Researcher: The target is YunG, from Alphaproteobacteria, possibly just one domain of it: MMALALNELEGRLKSAWSVETATTWTRDNPALGQCSVTALVVNDLLGGRILKTRVGPNYHFYNLIDDTRIDLTSSQFGGQIAYEDLPASRDDAFGDTTFKQYQALRRALFLETHSAGCCSFPTLG

The starting binder is a nanobody: QVQLVESGGGLVQAEGSLRLSCLVSGDTEDELSMGWYRQAPGKQREFVARIVLGDIIFYADSVRGRFTISKDNSKKTLYLQMGSLQPEDTAVYYCRLNTNTSYWGQGTQVTVSS

Predicted complex (target, then binder):
């Protein structure tokens, strides 16, 4: 049940990632560079906490939701990585992306939702 | 300004059912997720159920199969149908809406007697 919902969310993220959400985006590796912006938006959508681990010279960001590690950008790597599950704040993740890139991902996900035509309450005005 | 008002809480016997409602007012055109959380006395607030990006539904493991989240856009109302209630479901239940900011309702008490 949770796995199906996460697969759907991952699909929505893959469609939403672009050069506007991380300059490293390519068609062949759309998750590349998207980890911090994605961890922030997943934190908005699902709550929980943000975690980090060292991958080479950089930190990789992901999520802890209901005591389960959730890494929706792991496809950017060519194989398995070691997860240290170090605590991270939203400020830590924002050190790895920009507010403009974060807002771009949120807007892209909203536009996908709006184009599906089903899910916002009508406005009062 | 967005406002959330929960209702439908009360006292119910174990194995009983309740339906919670959350009436949403204000502009929600940039809604990303909405859902239900609960907080029992002396415990941290915990996730119960949410609808993400309009139609992706998540449940906490403790309520899966017993609770159903839904919404009615024409009534601007989010619902939580709670079945097979147990004493450990006793809590204040909060509605949450996430847009560019997070909005919370004031909560509605659910008490399940054994």
């Amino acid at each position: 049940m949770m796995a199906l919902a996460l697969n759907e969310l991952e699909g929505r993220l893959k469609s939403a990632w672009s050069v506007e959400t991380a300059t490293t985006w390519t068609r062949d590796n759309p998750a590349l560079g998207q980890c911090s912006v994605t961890a922030l938006v997943v934190n908005d959508l699902l709550g929980g906490r943000i975690l980090k681990t060292r991958v080479g010279p950089n930190y990789h960001f992901y999520n802890l939701i209901d005591d389960t590690r959730i890494d929706l950008t792991s496809s950017q790597f060519g194989g398995q990585i070691a997860y240290e599950d170090l605590p991270a704040s939203r400020d830590d993740a924002f050190g790895d992306t920009t507010f403009k890139q974060y807002q771009a991902l949120r807007r892209a996900l909203f536009l996908e939702t709006h184009s599906a035509g089903c899910c916002s309450f009508p406005t009062l005005g | 300004q967005v406002q959330l008002v929960e209702s439908g809480g009360g006292l119910v016997q174990a194995e009983g059912s309740l339906r919670l409602s959350c009436l949403v007012s204000g502009d929600t055109e940039d809604e990303l997720s909405m859902g239900w959380y609960r907080q029992a006395p002396g415990k941290q607030r915990e996730f119960v159920a949410r609808i993400v990006l309009g139609d992706i539904i998540f449940y906490a493991d403790s309520v899966r199969g017993r609770f159903t989240i839904s919404k009615d856009n024409s009534k601007k109302t989010l619902y939580l149908q709670m079945g097979s209630l147990q004493p450990e479901d006793t809590a204040v239940y909060y509605c949450r809406l996430n847009t560019n900011t997070s909005y919370w309702g004031q909560g509605t008490q659910v008490t399940v007697s054994s």

With each chain numbered sequentially, how does it sit?

Modeller: CDR2 covers a largely hydrophobic patch on the target's helices. Binder I56 and F58 lie against the helix carrying A5, L6 and L9, while V52 and L53 touch target L45. Binder D55 forms a salt bridge with target R12, and R50 hydrogen-bonds to the backbone of L45 and L46. From CDR1 and CDR3, L32 and T99 meet target R106. The target's tail, around F121, rests against CDR1 and the framework. All structures and outcomes here come from prediction rather than measurement, and real binding may differ.

Researcher: True or false: a candidate with L32R and R50I is predicted to bind less tightly than the starting design.

Modeller: True, by a large margin, and it has no reliable pose. Binder L32 lay against target L45 and R106, so arginine there could bring like charges together. Isoleucine at 50 cannot make arginine's side-chain hydrogen bonds. Either substitution could be responsible.

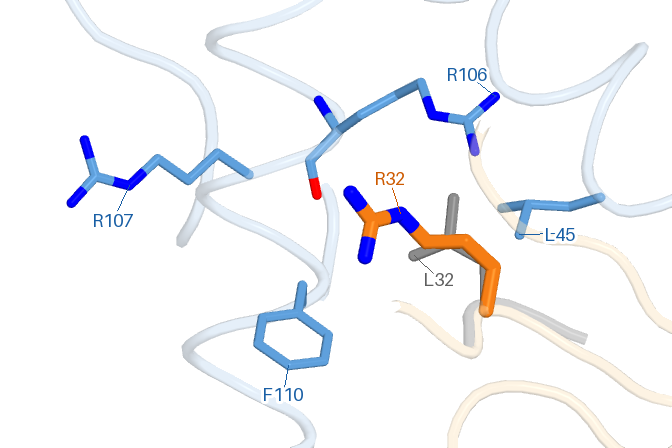
L32R, laid onto the earlier pose, near target L45, R106 and F110, with the old side chain gray, the new one orange and target residues blue. Throughout, dashed lines are the polar contacts of just the one model drawn; a bond that most other predictions lack is treated as absent in the text.

Researcher: Does D55Y retain, exceed or fall short of the starting design's predicted binding?

Modeller: It falls short. The CDR2 tyrosine touches target E8 and R12 and hydrogen-bonds to R12, but the salt bridge is gone. The pose shifts, and binder I56 loses R12. A negative charge seems to suit that arginine better than a neutral ring.

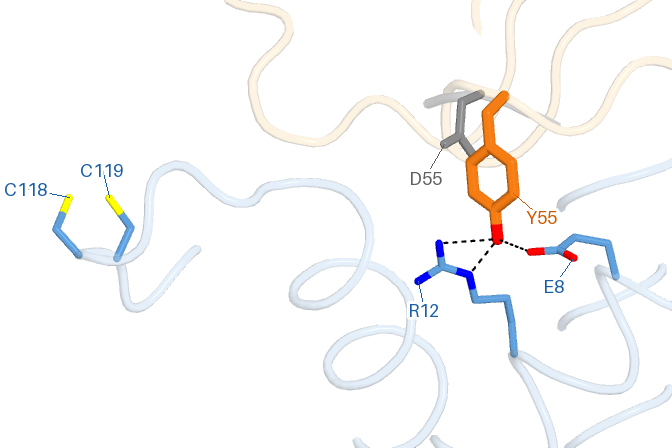
D55Y with target E8 and R12.

Researcher: Does T99S, in CDR3, do anything to predicted binding?

Modeller: Not really. This position hydrogen-bonds to target R106 through its backbone, which serine does too. Threonine's extra methyl appears dispensable, and the starting design stays.

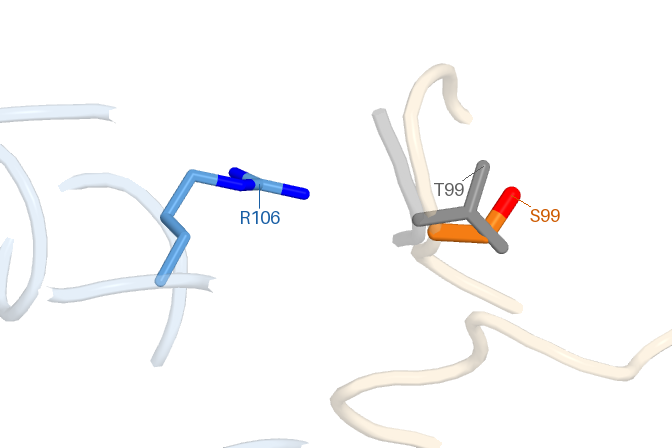
T99S with target R106.

Researcher: Would leaving out L53N mean missing a better binder?

Modeller: No, predicted binding declines sharply, with no dependable pose. In CDR2, the leucine packed against target R12, L45 and L109, while its backbone bonded to R12 and T113. Asparagine is similar in size but polar, probably a poor match for those leucines.

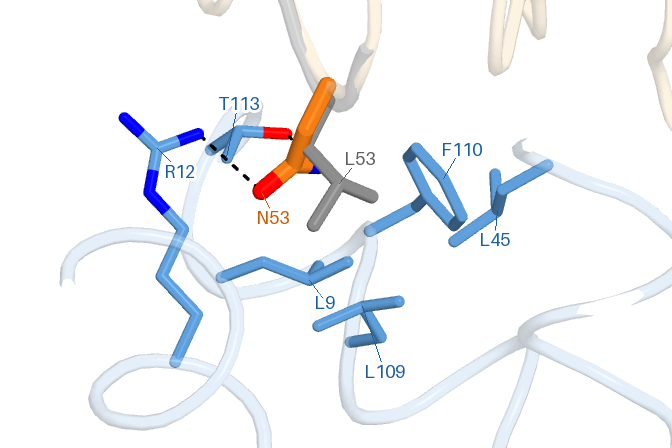
L53N among target R12, L45, L109 and T113.

Researcher: Are E31G and L53Y together tolerated without loss of predicted affinity?

Modeller: No, the loss is large, and again no pose is convincing. Binder E31, in CDR1, only grazed target F110, S120 and F121, whereas L53 was well surrounded. Tyrosine may be too bulky there, though this pair alone cannot assign the blame.

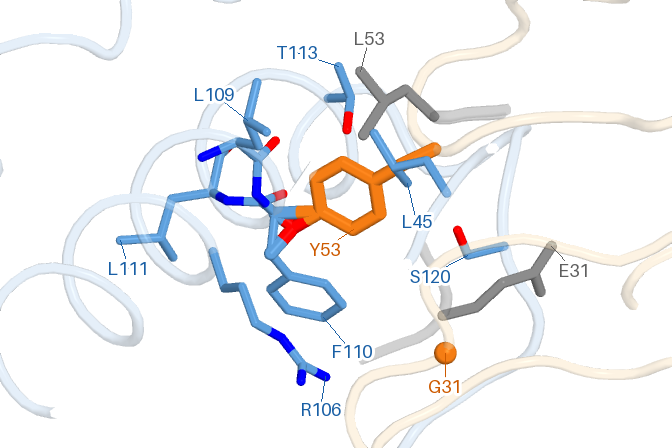
L53Y and E31G near target L45, L109, F110 and S120.

Researcher: True or false: I56V is expected to bind less tightly than the best design so far, still the starting one.

Modeller: True. Isoleucine in this CDR2 position spans target A5, E8, L9 and R12. Valine, one carbon shorter, keeps A5 and E8 but misses the other two, so reach along the helix seems to matter.

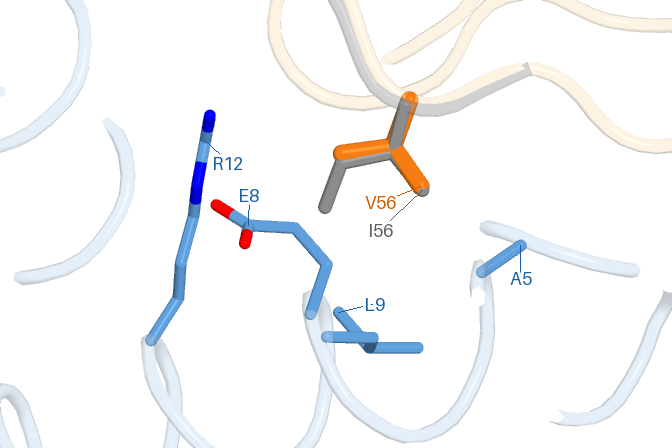
I56V beside target A5, E8, L9 and R12.

Researcher: Does E31G alone match, exceed or fall short of that design?

Modeller: It exceeds it in predicted binding and becomes the best design so far. Glycine has no steady target contact, but nearby binder S33 now touches target L45 and hydrogen-bonds to its backbone. Removing the glutamate may let CDR1 settle closer. This also points to L53Y as the trouble in the earlier pair.

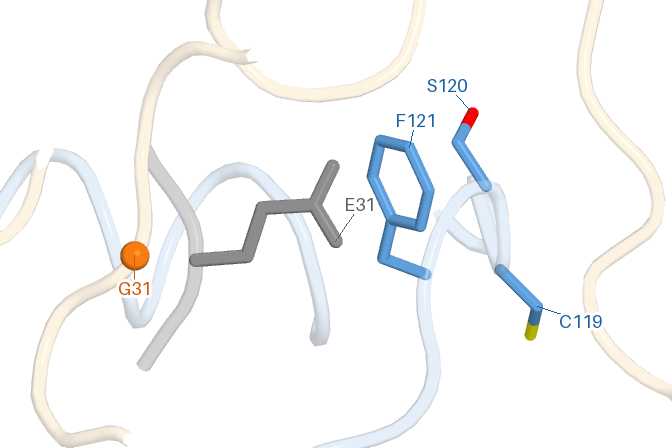
E31G near target C119, S120 and F121.

Researcher: On top of E31G, do S33A and M34I change predicted binding?

Modeller: Yes, they strengthen it, and both are carried forward. Alanine gives up serine's hydrogen bond and only brushes target L45 and L124. Position 34 moves from target F121 to G125, and binder L53 loses L45. However, binder T28 gains target P122, while D30 forms a salt bridge and N100 a hydrogen bond with R106. The benefit may come from CDR1 rearranging, and neither substitution can be credited alone.

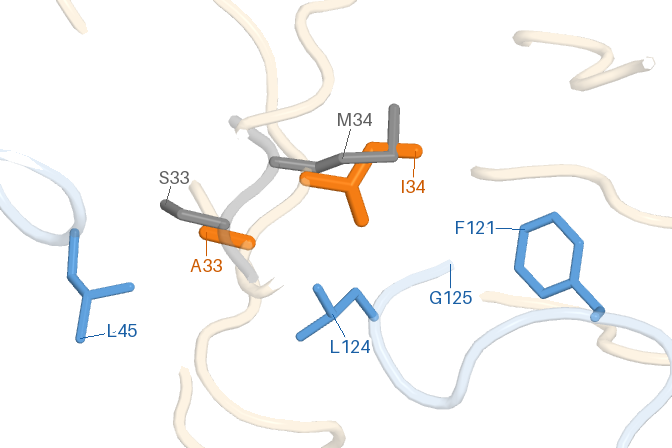
M34I and S33A with target L45, F121, L124 and G125.

Researcher: If I skip D30Q, do I miss a better binder?

Modeller: No, it is predicted to bind about the same and isn't kept. Glutamine preserves this CDR1 position's backbone bond to target R106 but loses the salt bridge. Binder N73, N98 and N100 also lose contacts with target F121, D44 and R106, respectively. The salt bridge apparently adds little overall.

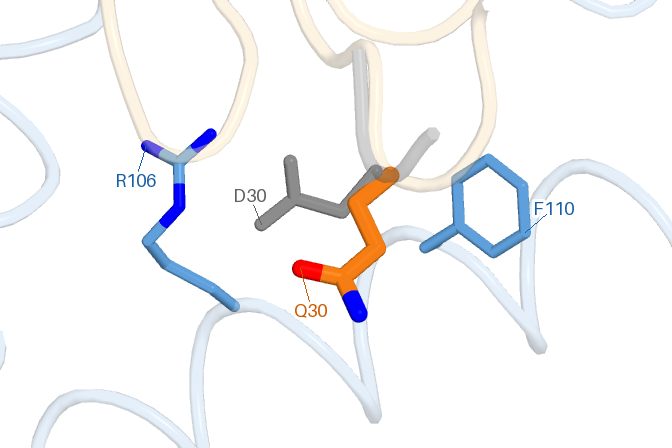
D30Q with target R106 and F110.

Researcher: Is V52I tolerated without loss of affinity?

Modeller: Yes, with predicted affinity essentially unchanged, so valine stays. The larger CDR2 side chain reaches target L9 and L46 as well as L45. Contacts with the target's tail reshuffle, and binder N98 loses its bond to D44. There is room for the extra carbon, but no evident net benefit.

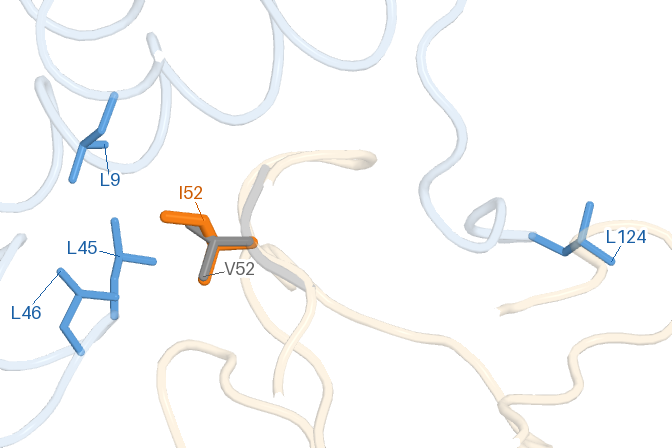
V52I among target L9, L45 and L46.

Researcher: True or false: I56R with F58D binds less tightly in the prediction than the best design so far.

Modeller: True, far less tightly, and its placement is uncertain. Binder I56 lay along target A5, E8, L9 and R12, and F58 covered M2, A5, L6 and L46. Charges are probably costly against this mostly nonpolar surface, although their separate effects are unknown.

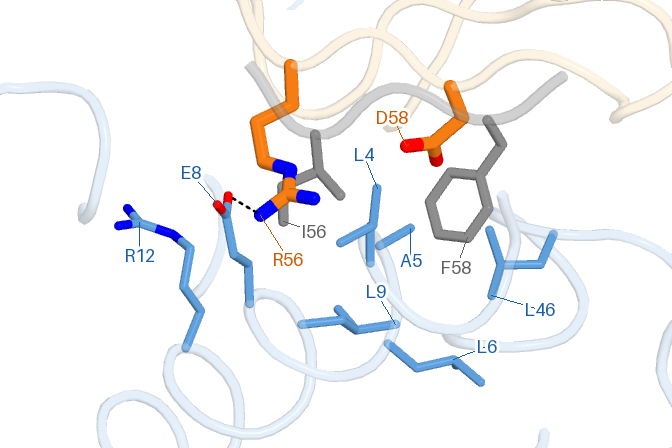
I56R and F58D near target A5, L6, L9, R12 and L46.

Researcher: Does D30G retain, exceed or fall short of the best design so far?

Modeller: It exceeds it in modelled binding and is carried forward. The backbone bond to target R106 survives, the salt bridge goes, and binder E29 now packs against F110. Since glutamine also removed the charge without helping, glycine's small size or backbone freedom is the likelier explanation.

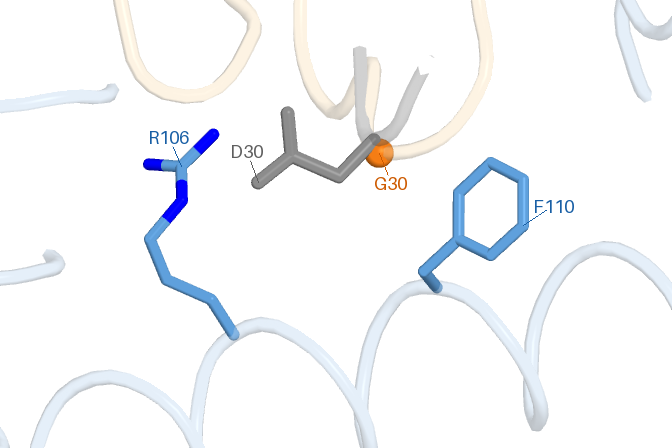
D30G with target R106 and F110.

Researcher: Do T28S and F58Y together have any effect on predicted binding?

Modeller: Yes, they weaken it greatly. In CDR1, T28 touched target T123 and bonded to its backbone, while serine holds no steady contact. Tyrosine at 58 keeps target A5 and L46 but loses M2 and L6, perhaps because its hydroxyl fits poorly there. Binder L53 regains L45, evidently without compensating. Either substitution could drive the decline.

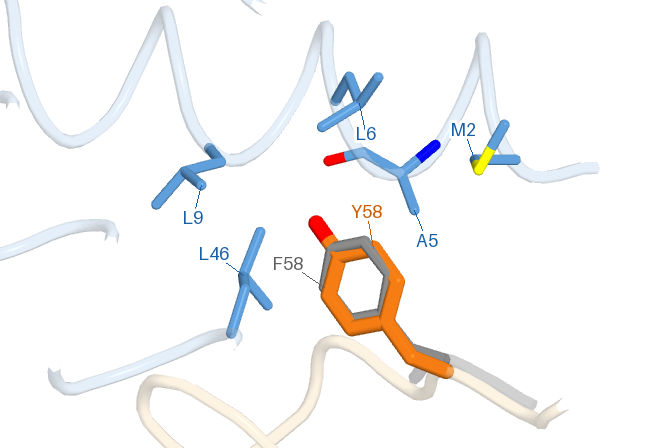
F58Y with target M2, A5, L6 and L46.

Researcher: Would passing over G30R mean missing a better binder?

Modeller: No, predicted binding declines. Arginine keeps the backbone bond to target R106 but brings a positive charge close to R107, and binder N100 loses its bond to R106. Repulsion is a plausible cause, since neutral glutamine was tolerated here earlier.

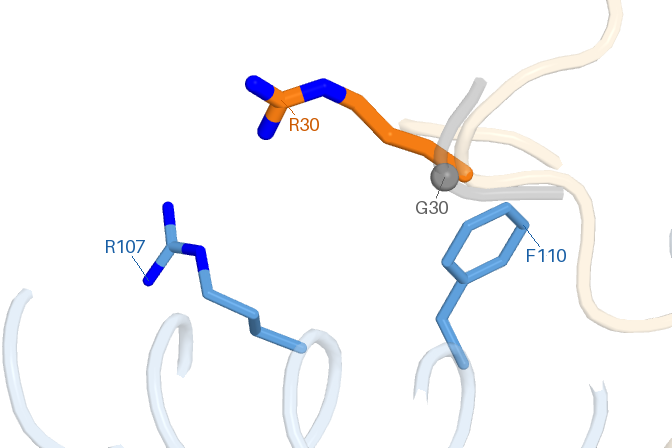
G30R near target R107 and F110.

Researcher: Can the binder take G31P without losing affinity?

Modeller: No, predicted affinity drops steeply. Proline packs against target F110, which glycine only skimmed, and binder V24 and T28 pick up L124. But binder G30, N98 and N100 all lose their hydrogen bonds to R106. The rigid ring probably forces CDR1 into a shape that disturbs this network.

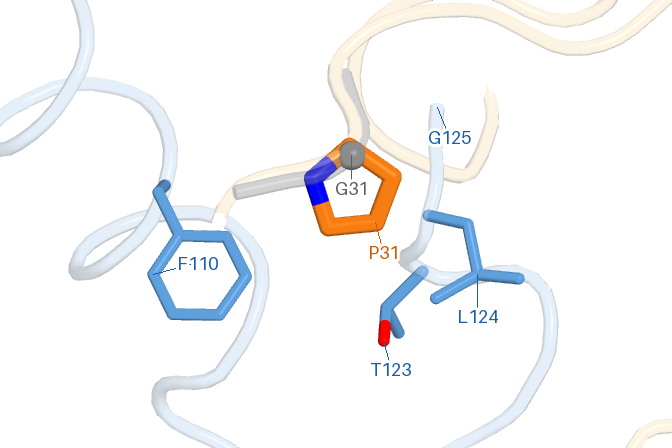
G31P with target F110, T123, L124 and G125.

Researcher: True or false: N98Y is computed to bind less tightly than the best design so far.

Modeller: True, although locally it looks attractive. In CDR3, asparagine bonded to target R106, and tyrosine keeps that while also touching and bonding to D44. Binder L53 and K76 gain contacts too. Yet binder G30 loses its bond to R106, R50 its bond to L46, and L32 its contact with L109. The bulky ring may displace these other anchors.

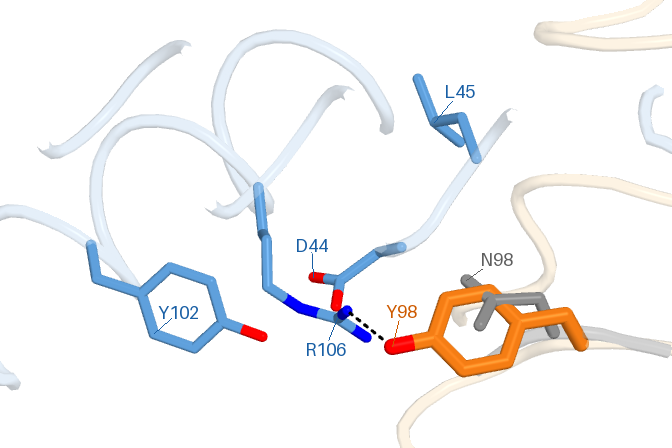
N98Y with target D44, L45 and R106.

Researcher: Does G26S keep, exceed or fall short of the current predicted binding?

Modeller: It falls short. This CDR1 position hardly meets the target, grazing T123 as glycine and P122 as serine. Binder V24, K71 and L97 gain contacts with the tail, but G30 loses its bond to R106. The local contacts explain little, so the effect may work through loop shape.

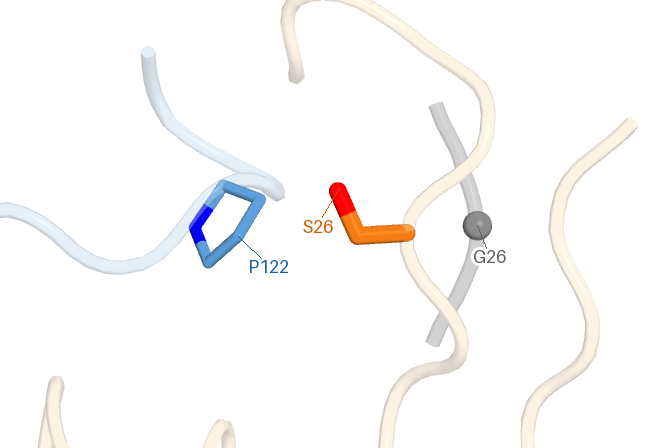
G26S near target P122.

Researcher: Do L32I and T99I together do anything to predicted binding?

Modeller: Yes, they weaken it substantially. Isoleucine at 32 keeps target L45, R106 and F110 but misses L109. Position 99 retains its backbone bond to R106, while binder N100 loses its own. Altered branching at 32 or added bulk at 99 could be responsible, and these modest contact changes don't fully explain the size of the drop.

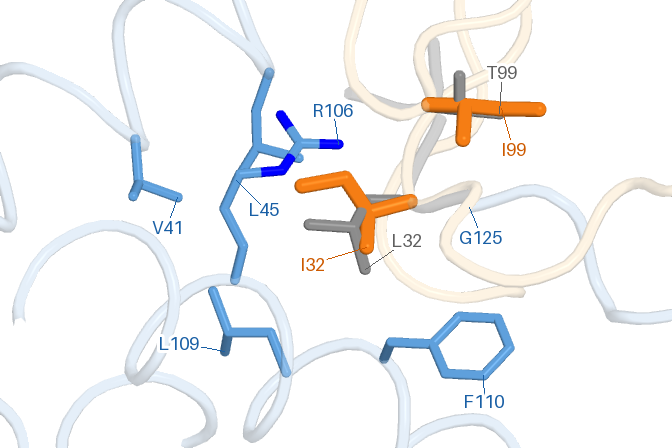
L32I and T99I with target L45, R106, L109 and F110.

Researcher: Which design is best overall?

Modeller: The one carrying D30G, E31G, S33A and M34I, all in CDR1: QVQLVESGGGLVQAEGSLRLSCLVSGDTEGGLAIGWYRQAPGKQREFVARIVLGDIIFYADSVRGRFTISKDNSKKTLYLQMGSLQPEDTAVYYCRLNTNTSYWGQGTQVTVSS

It is predicted to bind far better than the start, with a confidently modelled interface.

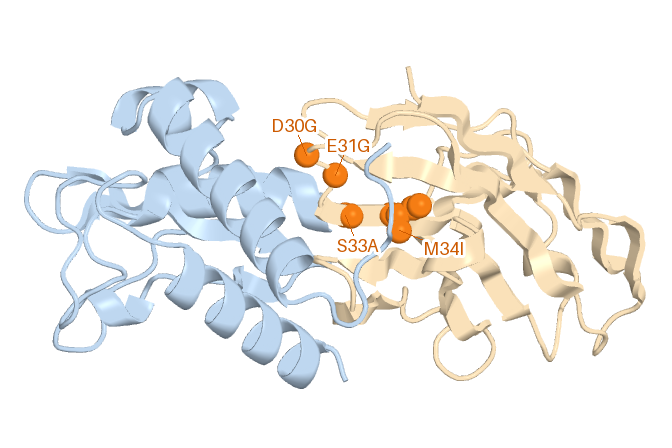
The whole final complex, with the target pale blue, the binder pale orange and side chains that differ from the start as orange spheres.

Researcher: What does this target want from a binder?

Modeller: The predictions favor well-fitted hydrophobic side chains against its helices: leucine at binder 53, isoleucine at 56 and either valine or isoleucine at 52. They favor aspartate at 55, opposite target R12. L32, R50 and F58 also look important, though each was changed only alongside another substitution.

In CDR1, they favor glycines at 30 and 31, plus the A33 and I34 pair. Target R106 is a hub, hydrogen-bonded by the backbones of binder G30 and T99 and by N98 and N100. Binder T28, I34 and framework residues hold the target's tail.

The predictions argue against polar or bulky replacements at 53, shortening 56, charging 56 and 58 together, arginine at 30, proline at 31, serine at 26 and tyrosine at 55 or 98. Above all, they favor preserving the helix packing and the bonds to R106 over adding new contacts at their expense.